# Design review: an antibody Fv against a Mor transcription activator domain-containing protein

Target: MNAYELLILNRNILQVMDGVSLDVGDVKYIPVYQDYVRLSQEGHKKTYIMQYLSDEYNIAERTIYRIIDKFSTTVNI

Starting Fv, numbered sequentially along each chain: VH: QVQLVQSGAELKKPGSSVKVSCKASGYIFTFMIMNWVKQAPGQGLEWIGRIAPSLDNIHYNQDFKDKATLTVDKSTNTAYMELSSLRSEDTAVYYCAREEAMRFADWGQGTLVTVSS VL: DIQMTQSPSTLSASVGDRVTITCKASENIERSLSWYQQKPGKAPKLLIYGASYLQTGVPSRFSGSGSGTDFTLTISSLQPDDFATYYCGQGLRGKSTFGQGTKVEVK

Predicted complex (target, then binder):
């Protein structure tokens, strides 16, 4: 399988990802989102969680808010 | 099934270094965080640090920042911990532990590092 | 740093006893607390996370409670397999810390 065939095989998923501005590179933020979900379940306030994740991962808070908002968006496949 | 298989026991002289490996399987290595924990003989658990392979993001316990160096090899799904300038107080069992959402759900079998003259 | 203080350090018990172990955090950690079991020569095993959620495969005789700074691990009816050392742990503020451990041993 070459790269063209990989794109064609996954074209429906890629179109969904494009529709919510989800890049393939966003997979690196999976740990960030998992921590967000867990900290929320464990009773921490959103503002605390965003500050925690910013400090933990050395990512600006506004970027953390953007990641969490993007990953929380409902998609249909 | 998640498995963390660590390298074998090491017998080292003071002043040398050691590199402990932790080979992961059963999950996507770059989606999770790897932690390292020290347990000296008869003692409790002491966190050394963590590495997020996807972000090249490393946090060290301040007590270990001049002792331990954490790395990963994403192509072999292997985490490494190198201990430098070994002394007798570095004698311990060292564990790798996979973090999922801030909990250490899976642990390696441990690697005994013995430092003696 | 968030310090975790367990009590008691050692506990003697018999099979069938109700065992209670406490853990105190030096500051409010909400429910971000885990409990681990360790037997001699073995790696720690996660029992409880989020103060009260039972990890998959852990017997229902184990339970956890608490929020804020005060947490409890309870074994409702101690079994022979439960003689071990127990640790609480947390990972907030970029540093994981553990309690000093509680050894549960045969009376």
């Amino acid at each position: 399988m070459n790269a063209y065939e990989l794109l064609i095989l996954n074209r429906n998923i890629l179109q969904v990802m494009d529709g919510v501005s989800l890049d393939v590179g966003d997979v690196k933020y999976i740990p960030v989102y998992q921590d967000y979900v867990r900290l929320s379940q464990e009773g921490h306030k959103k503002t605390y969680i965003m500050q925690y994740l910013s400090d933990e991962y050395n990512i600006a808070e506004r970027t953390i808010y953007r990641i969490i908002d993007k990953f929380s968006t409902t998609v249909n496949i | 099934q998640v498995q963390l298989v660590q390298s074998g026991a090491e017998l080292k002289k003071p002043g040398s270094s050691v590199k402990v490996s932790c080979k992961a399987s059963g999950y996507i290595f770059t989606f999770m965080i790897m932690n390292w924990v020290k347990q000296a003989p008869g003692q409790g658990l002491e966190w050394i640090g963590r590495i997020a392979p996807s972000l090249d993001n490393i946090h060290y316990n301040q007590d270990f920042k001049d002792k331990a160096t954490l790395t990963v090899d994403k192509s072999t799904n292997t985490a490494y911990m190198e201990l430098s300038s070994l002394r007798s107080e570095d004698t311990a069992v060292y564990y790798c532990a996979r973090e999922e959402a801030m909990r250490f759900a899976d642990w390696g079998q441990g690697t005994l590092v013995t430092v003696s003259s | 740093d968030i310090q975790m203080t367990q009590s008691p350090s050692t506990l003697s018990a018999s099979v069938g006893d109700r065992v209670t172990i406490t853990c105190k955090a030096s500051e409010n950690i909400e429910r971000s607390l885990s409990w681990y079991q360790q037997k001699p020569g073995k790696a720690p095993k996660l029992l409880i996370y989020g103060a009260s959620y039972l990890q998959t495969g852990v017997p229902s005789r184990f339970s956890g409670s608490g929020s804020g700074t005060d947490f409890t691990l309870t074994i409702s009816s101690l079994q022979p397999d439960d003689f071990a050392t127990y640790y609480c742990g947390q990972g907030l503020r970029g540093k994981s810390t553990f309690g000093q451990g509680t050894k549960v041993e045969v009376k």

All structures and binding outcomes here are computed predictions, not experimental measurements.

## VH Phe31Val / VL Ile29Phe

VH Phe31Val / VL Ile29Phe leaves predicted binding essentially unchanged and is not kept. VH Phe31 rests against target Val27 and Ile30, which the shorter valine hardly reaches. VL residue 29 only grazes target His44 in either form.

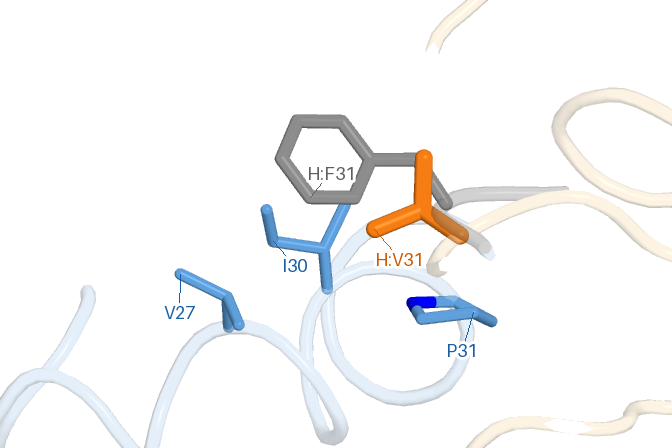
VH Phe31Val near target Val27, Ile30 and Pro31, with the old side chain gray, the new orange and the target blue. Each close-up shows one of several predicted models, with close polar atoms joined by dashes; the text counts only contacts that most of the models share.

## VL Ser32Gly/Leu92Val

VL Ser32Gly/Leu92Val is predicted to strengthen binding and becomes the working design. The serine's hydrogen bonds to target Glu42 and His44 disappear, and VL residue 92 shifts from target His44 to Tyr48. VL Arg93 gains a hydrogen bond to target Gln51 and a salt bridge to target Asp55. Less bulk may let these loops settle differently, though neither substitution is tested alone.

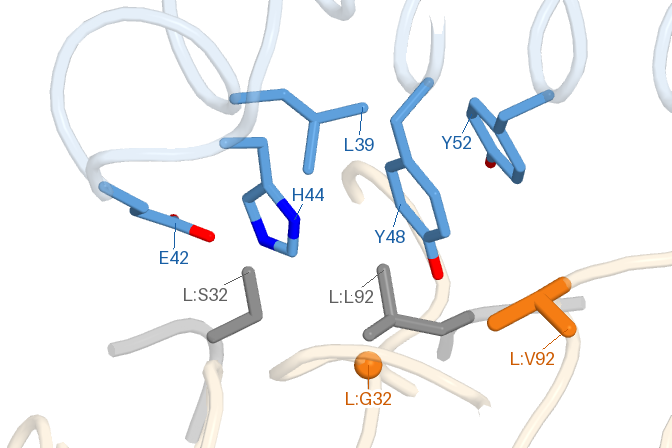
VL Ser32Gly/Leu92Val near target Glu42, His44 and Tyr48.

## VH Met32Ile / VL Val92Arg

VH Met32Ile / VL Val92Arg ranks far worse and is dropped. The model cannot place this variant reliably, so its contacts are unknown. VH Met32 has little target contact, whereas VL Val92 lies against target Tyr48. A long, charged arginine may fit badly there, but the VH substitution could also disturb its own loop.

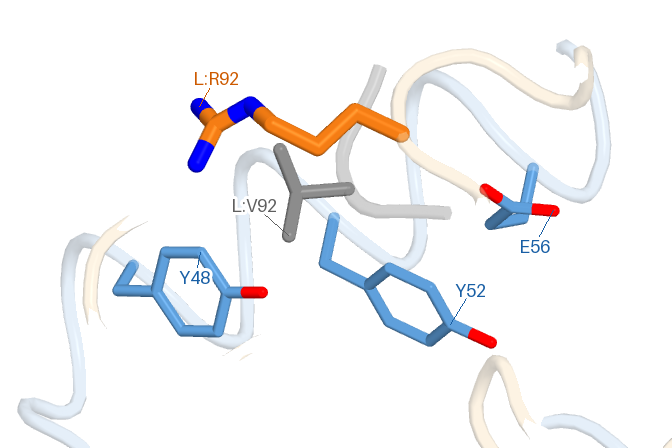
VL Val92Arg with target Tyr48, Tyr52 and Glu56.

## VH Phe31Gln

Predicted binding is reduced by VH Phe31Gln, so phenylalanine stays. Glutamine still touches target Ile30, but a polar amide probably suits that hydrophobic side chain less well. Elsewhere, VL Arg93 loses its salt bridge to target Asp55, while VH Glu100 gains one to target Arg38.

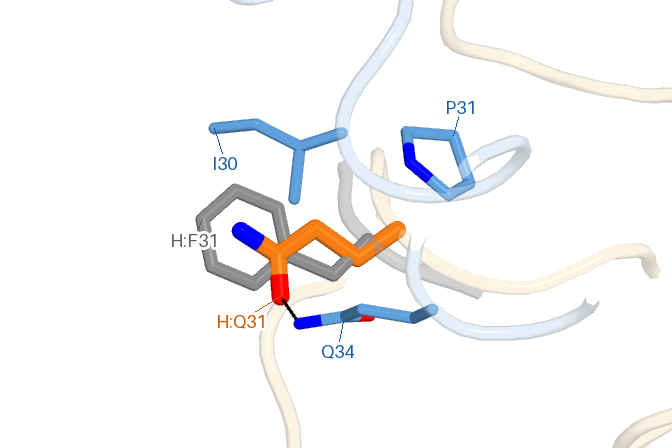
VH Phe31Gln beside target Ile30, Pro31 and Gln34.

## VH Asn57Thr / VL Tyr49Pro

VH Asn57Thr / VL Tyr49Pro is far less likely to bind, by the model, and is discarded. No dependable complex emerges. In the working design, VH Asn57 hydrogen-bonds to the backbone of target Glu56 and Tyr57, and VL Tyr49 leans on target Glu42. Proline may distort the VL framework, although the two effects cannot be separated.

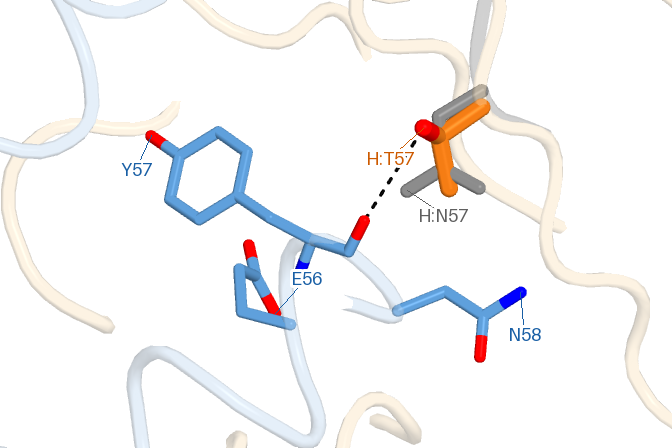
VH Asn57Thr with target Glu56, Tyr57 and Asn58.

## VL Glu30Trp

VL Glu30Trp is predicted to weaken binding greatly and is rejected. The glutamate lies against target Tyr48, whereas the variant has no trustworthy bound arrangement. The large, rigid indole may be too bulky for this site.

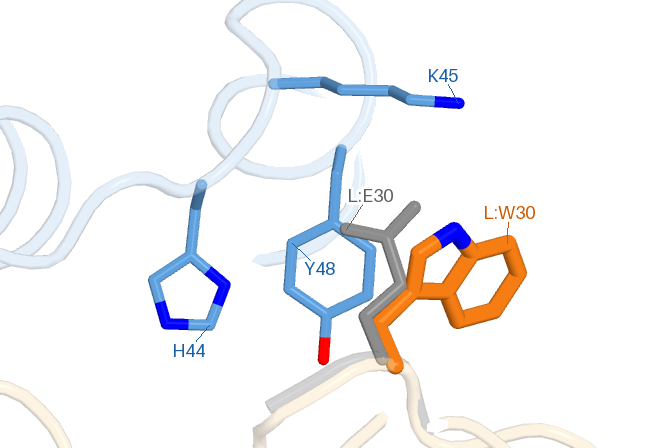
VL Glu30Trp, laid onto the earlier design's pose, near target His44, Lys45 and Tyr48.

## VH Glu99Lys

Predicted binding improves with VH Glu99Lys, which joins the working design. This CDR-H3 glutamate hydrogen-bonds to target Tyr52 but sits close to target Glu56, another negative charge. Lysine forms a salt bridge with that same residue, and turning repulsion into attraction is the likeliest source of the gain. VH Tyr27 also acquires a hydrogen bond to target Gln34.

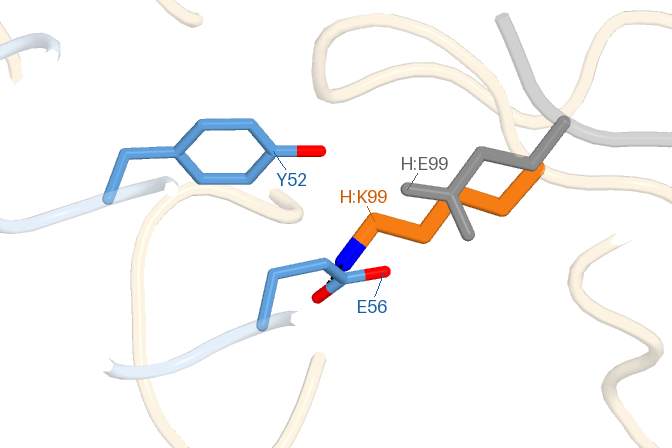
VH Glu99Lys beside target Tyr52 and Glu56.

## VL Glu30Tyr/Gly91Ser

VL Glu30Tyr/Gly91Ser ranks worse and is set aside. VL Glu30 now touches target His44, Lys45 and Tyr48, with hydrogen bonds to the histidine and the lysine's backbone. Tyrosine keeps only the contact with target Tyr48. VL residue 91 merely brushes target Tyr52 either way, so the aromatic substitution is the likelier cause, consistent with the tryptophan result.

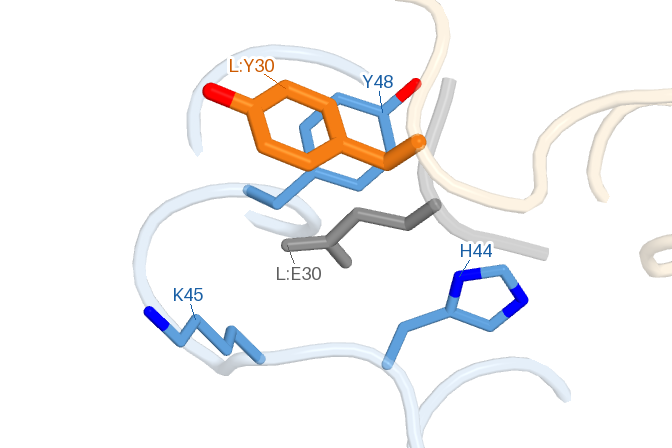
VL Glu30Tyr near target His44, Lys45 and Tyr48.

## VH Ala52Val/Pro53Ile

VH Ala52Val/Pro53Ile ranks better and is carried forward. Valine reaches target Tyr57 where alanine has no stable contact, plausibly filling a gap beside the ring. VH residue 53 has no lasting target contact in either form, but replacing proline may let CDR-H2 adjust. Nearby, VH Ser54 regains a hydrogen bond to the target Lys28 backbone, and VH Leu55 reaches target Ile59.

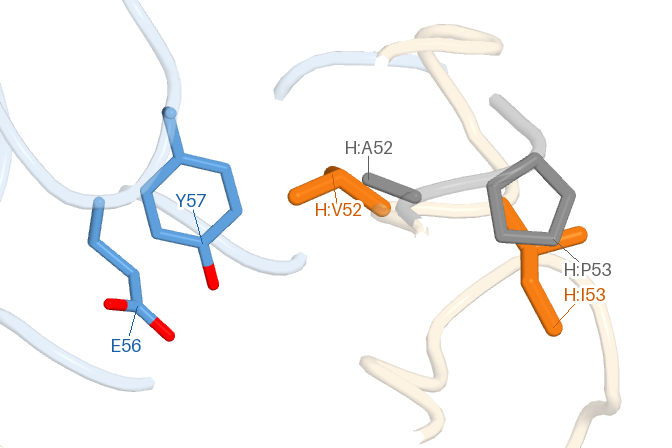
VH Ala52Val/Pro53Ile with target Glu56 and Tyr57.

## VH Leu55Val/Met102Pro

VH Leu55Val/Met102Pro sharply reduces predicted binding and is not adopted. VH Leu55 spans target Lys28, Tyr29, Tyr57 and Ile59, of which valine retains only Tyr57. VH Met102 nestles among target Leu39, His44, Tyr48 and Tyr52, with a backbone hydrogen bond to the last, while proline only skims target Tyr48. Both substitutions strip away broad packing, so either could account for the loss.

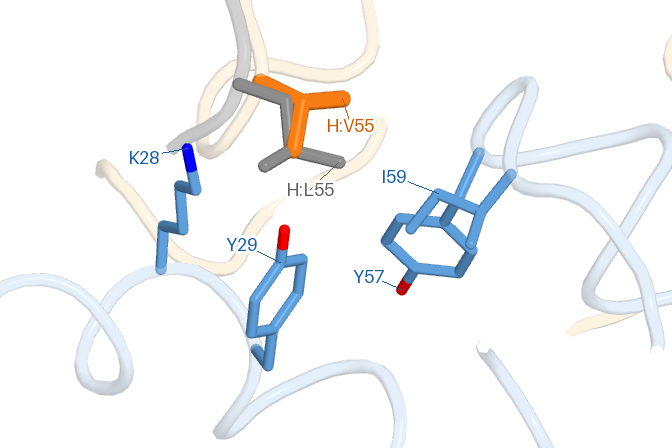
VH Leu55Val near target Lys28, Tyr29, Tyr57 and Ile59.

## VH Arg50Lys

VH Arg50Lys ranks about the same, and arginine is retained. Lysine preserves the salt bridge to target Glu56 and the hydrogen bond to its backbone. The bond to the target Asp55 backbone is lost and appears dispensable.

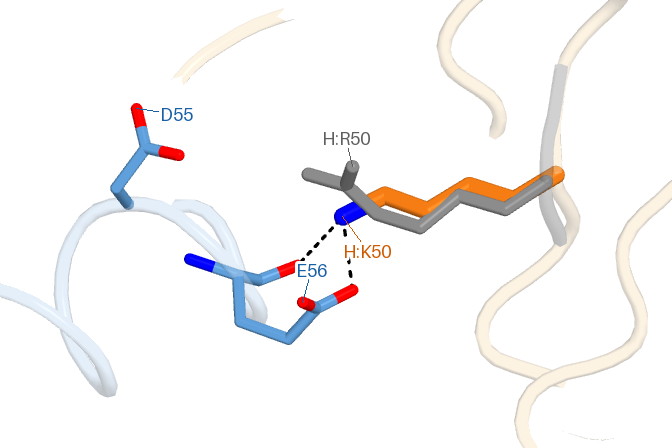
VH Arg50Lys beside target Asp55 and Glu56.

## VL Glu30Ile

With VL Glu30Ile, predicted binding holds steady and the working design stands. Isoleucine keeps contact with target Tyr48 but not Lys45, while VL Arg31 picks up target Gly43 and His44. The negative charge thus seems unnecessary, suggesting that the aromatic variants suffer from their size or shape.

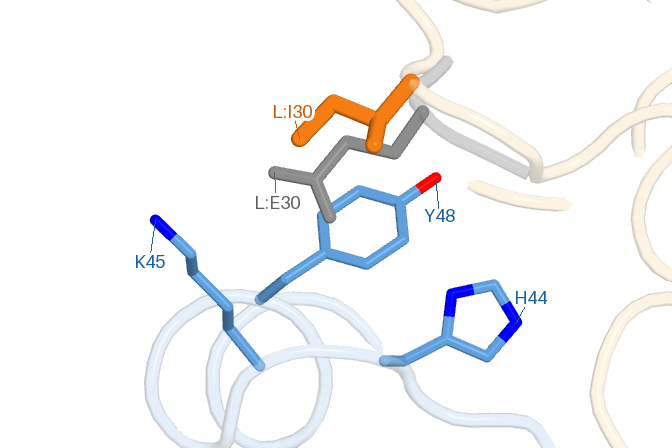
VL Glu30Ile near target His44, Lys45 and Tyr48.

## VH Lys99Gln/Ala101Gly

VH Lys99Gln/Ala101Gly is predicted to weaken binding and is dropped. Glutamine hydrogen-bonds to target Tyr52 and Glu56 but cannot form lysine's salt bridge. Glycine keeps a backbone hydrogen bond to target Asp35 and adds one to target Tyr52, yet lacks the methyl group to rest on target Arg38 and Leu39. The new hydrogen bonds apparently do not repay the lost charge and packing.

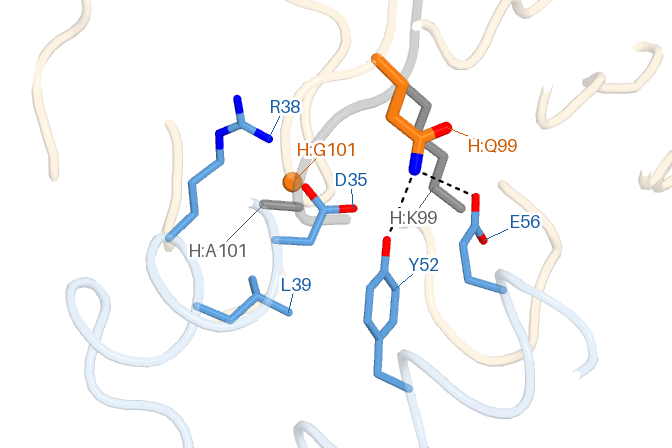
VH Lys99Gln/Ala101Gly with target Asp35, Arg38, Leu39, Tyr52 and Glu56.

## VH Phe31Tyr / VL Val92Leu

VH Phe31Tyr / VL Val92Leu ranks roughly level with the working design and is not kept. Tyrosine covers target Ile30 and Pro31 as phenylalanine does, and leucine maintains contact with target Tyr48. The tolerated return to leucine hints, without proving, that VL Ser32Gly matters more in the earlier pair.

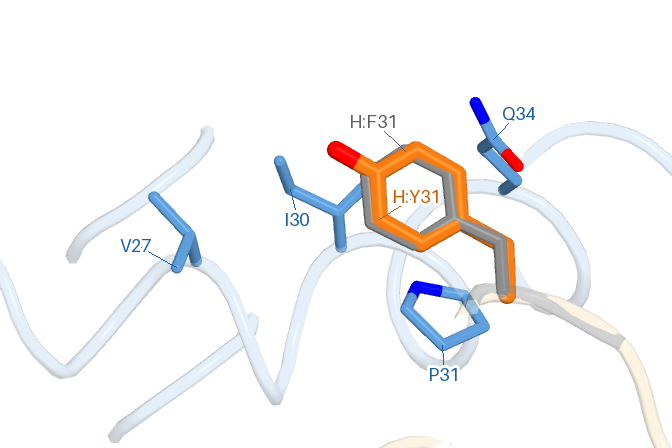
VH Phe31Tyr near target Val27, Ile30, Pro31 and Gln34.

## VH Tyr27His/Asn57Leu

By the model, VH Tyr27His/Asn57Leu is about as likely to bind, so neither substitution is adopted. Histidine loses the hydrogen bond to target Gln34. Leucine trades a hydrogen bond to the target Tyr57 backbone for packing against target Tyr57 and Asn58. Asparagine therefore seems replaceable, which casts more suspicion on VL Tyr49Pro in the earlier variant.

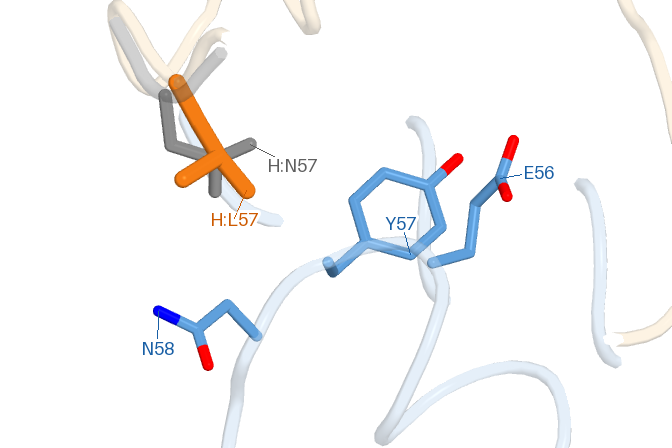
VH Asn57Leu beside target Glu56, Tyr57 and Asn58.

## VH Arg50His / VL Ile29Phe

VH Arg50His / VL Ile29Phe makes little difference to predicted binding and is left out. Histidine gives up arginine's salt bridge to target Glu56 and its bonds to the target backbone, a loss perhaps cushioned by VH Lys99 pairing with the same glutamate. VL residue 29 bonds to target Tyr48 through its backbone, which phenylalanine also allows.

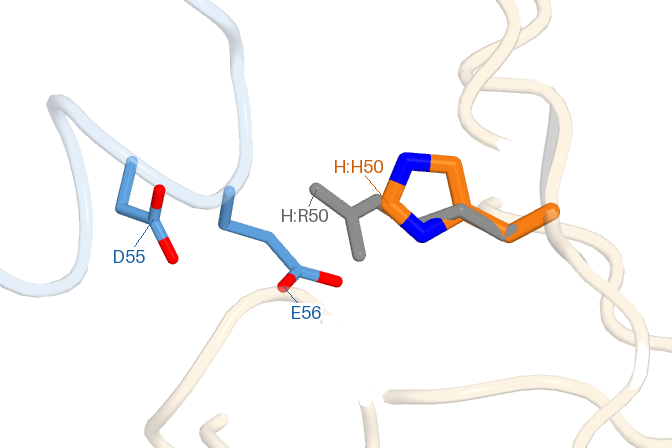
VH Arg50His with target Asp55 and Glu56.

## VL Tyr53Ser

The ranking is essentially unchanged by VL Tyr53Ser, and tyrosine stays. Serine loses the ring's contact with target Glu42, while VL Arg31 gains contacts with target Gly43 and His44. Either the ring contributes little or these gains offset its removal.

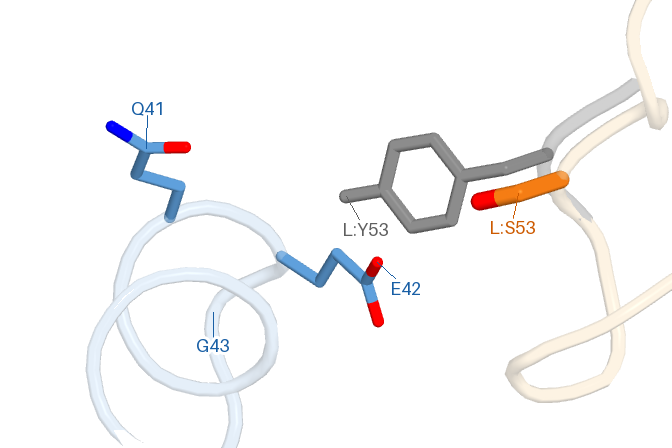
VL Tyr53Ser near target Gln41, Glu42 and Gly43.

## VH Leu55Thr/Arg103Tyr

VH Leu55Thr/Arg103Tyr ranks worse and is discarded. The smaller, polar threonine holds none of leucine's contacts with target Lys28, Tyr29, Tyr57 and Ile59. Tyrosine replaces a salt bridge to target Glu42 with a hydrogen bond and packing against target Arg38 and Glu42. Both variants that shorten VH Leu55 fare worse, which implicates that position without isolating it.

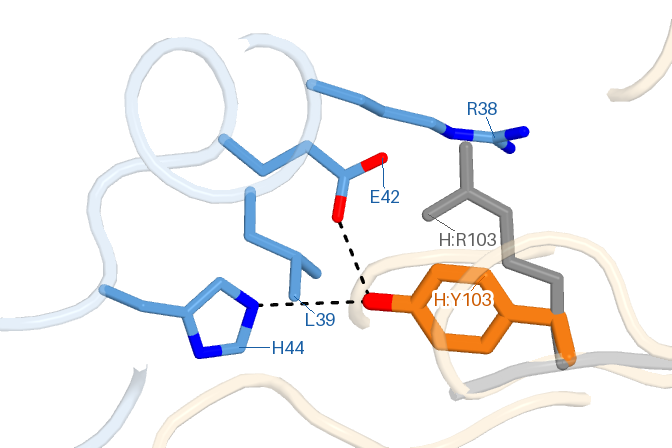
VH Arg103Tyr with target Arg38, Leu39, Glu42 and His44.

## Final design

The best design carries VH Ala52Val/Pro53Ile/Glu99Lys and VL Ser32Gly/Leu92Val. It ranks far better than the start, and its interface is predicted with confidence.

Final Fv: VH: QVQLVQSGAELKKPGSSVKVSCKASGYIFTFMIMNWVKQAPGQGLEWIGRIVISLDNIHYNQDFKDKATLTVDKSTNTAYMELSSLRSEDTAVYYCARKEAMRFADWGQGTLVTVSS VL: DIQMTQSPSTLSASVGDRVTITCKASENIERGLSWYQQKPGKAPKLLIYGASYLQTGVPSRFSGSGSGTDFTLTISSLQPDDFATYYCGQGVRGKSTFGQGTKVEVK

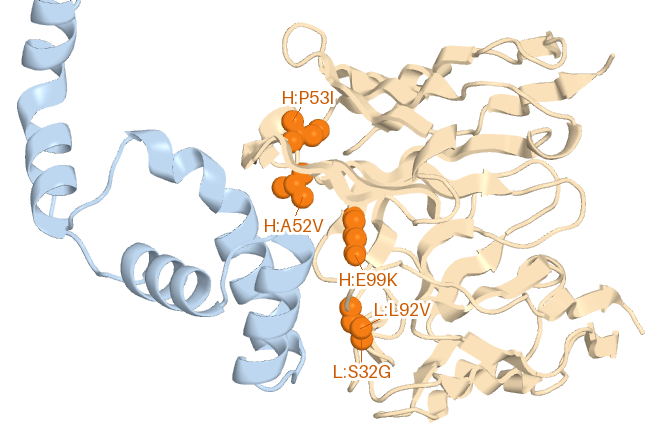
The final complex, with the target pale blue, the binder pale orange and side chains that differ from the start as orange spheres.

## What this target wants from a binder

The predictions most clearly favor a positive charge at VH 99, opposite target Glu56. They also favor hydrophobic packing in two areas: VH Val52 and Leu55 around target Tyr57, and VH Ala101 and Met102 around target Leu39 and Tyr52. Glycine at VL 32 with an aliphatic residue at VL 92 suits the surface around target Tyr48. These packing preferences all rest on paired substitutions.

VH 31, beside target Ile30, accepts phenylalanine, tyrosine or valine, and VL 30 accepts glutamate or isoleucine. There is also latitude at VH 27, VH 50, VL 29 and VL 53.

The predictions disfavor an acid at VH 99, glutamine at VH 31 and large aromatics at VL 30. With less certainty about the individual cause, they also argue against shortening VH Leu55, arginine at VL 92, and proline at VH 102 or VL 49.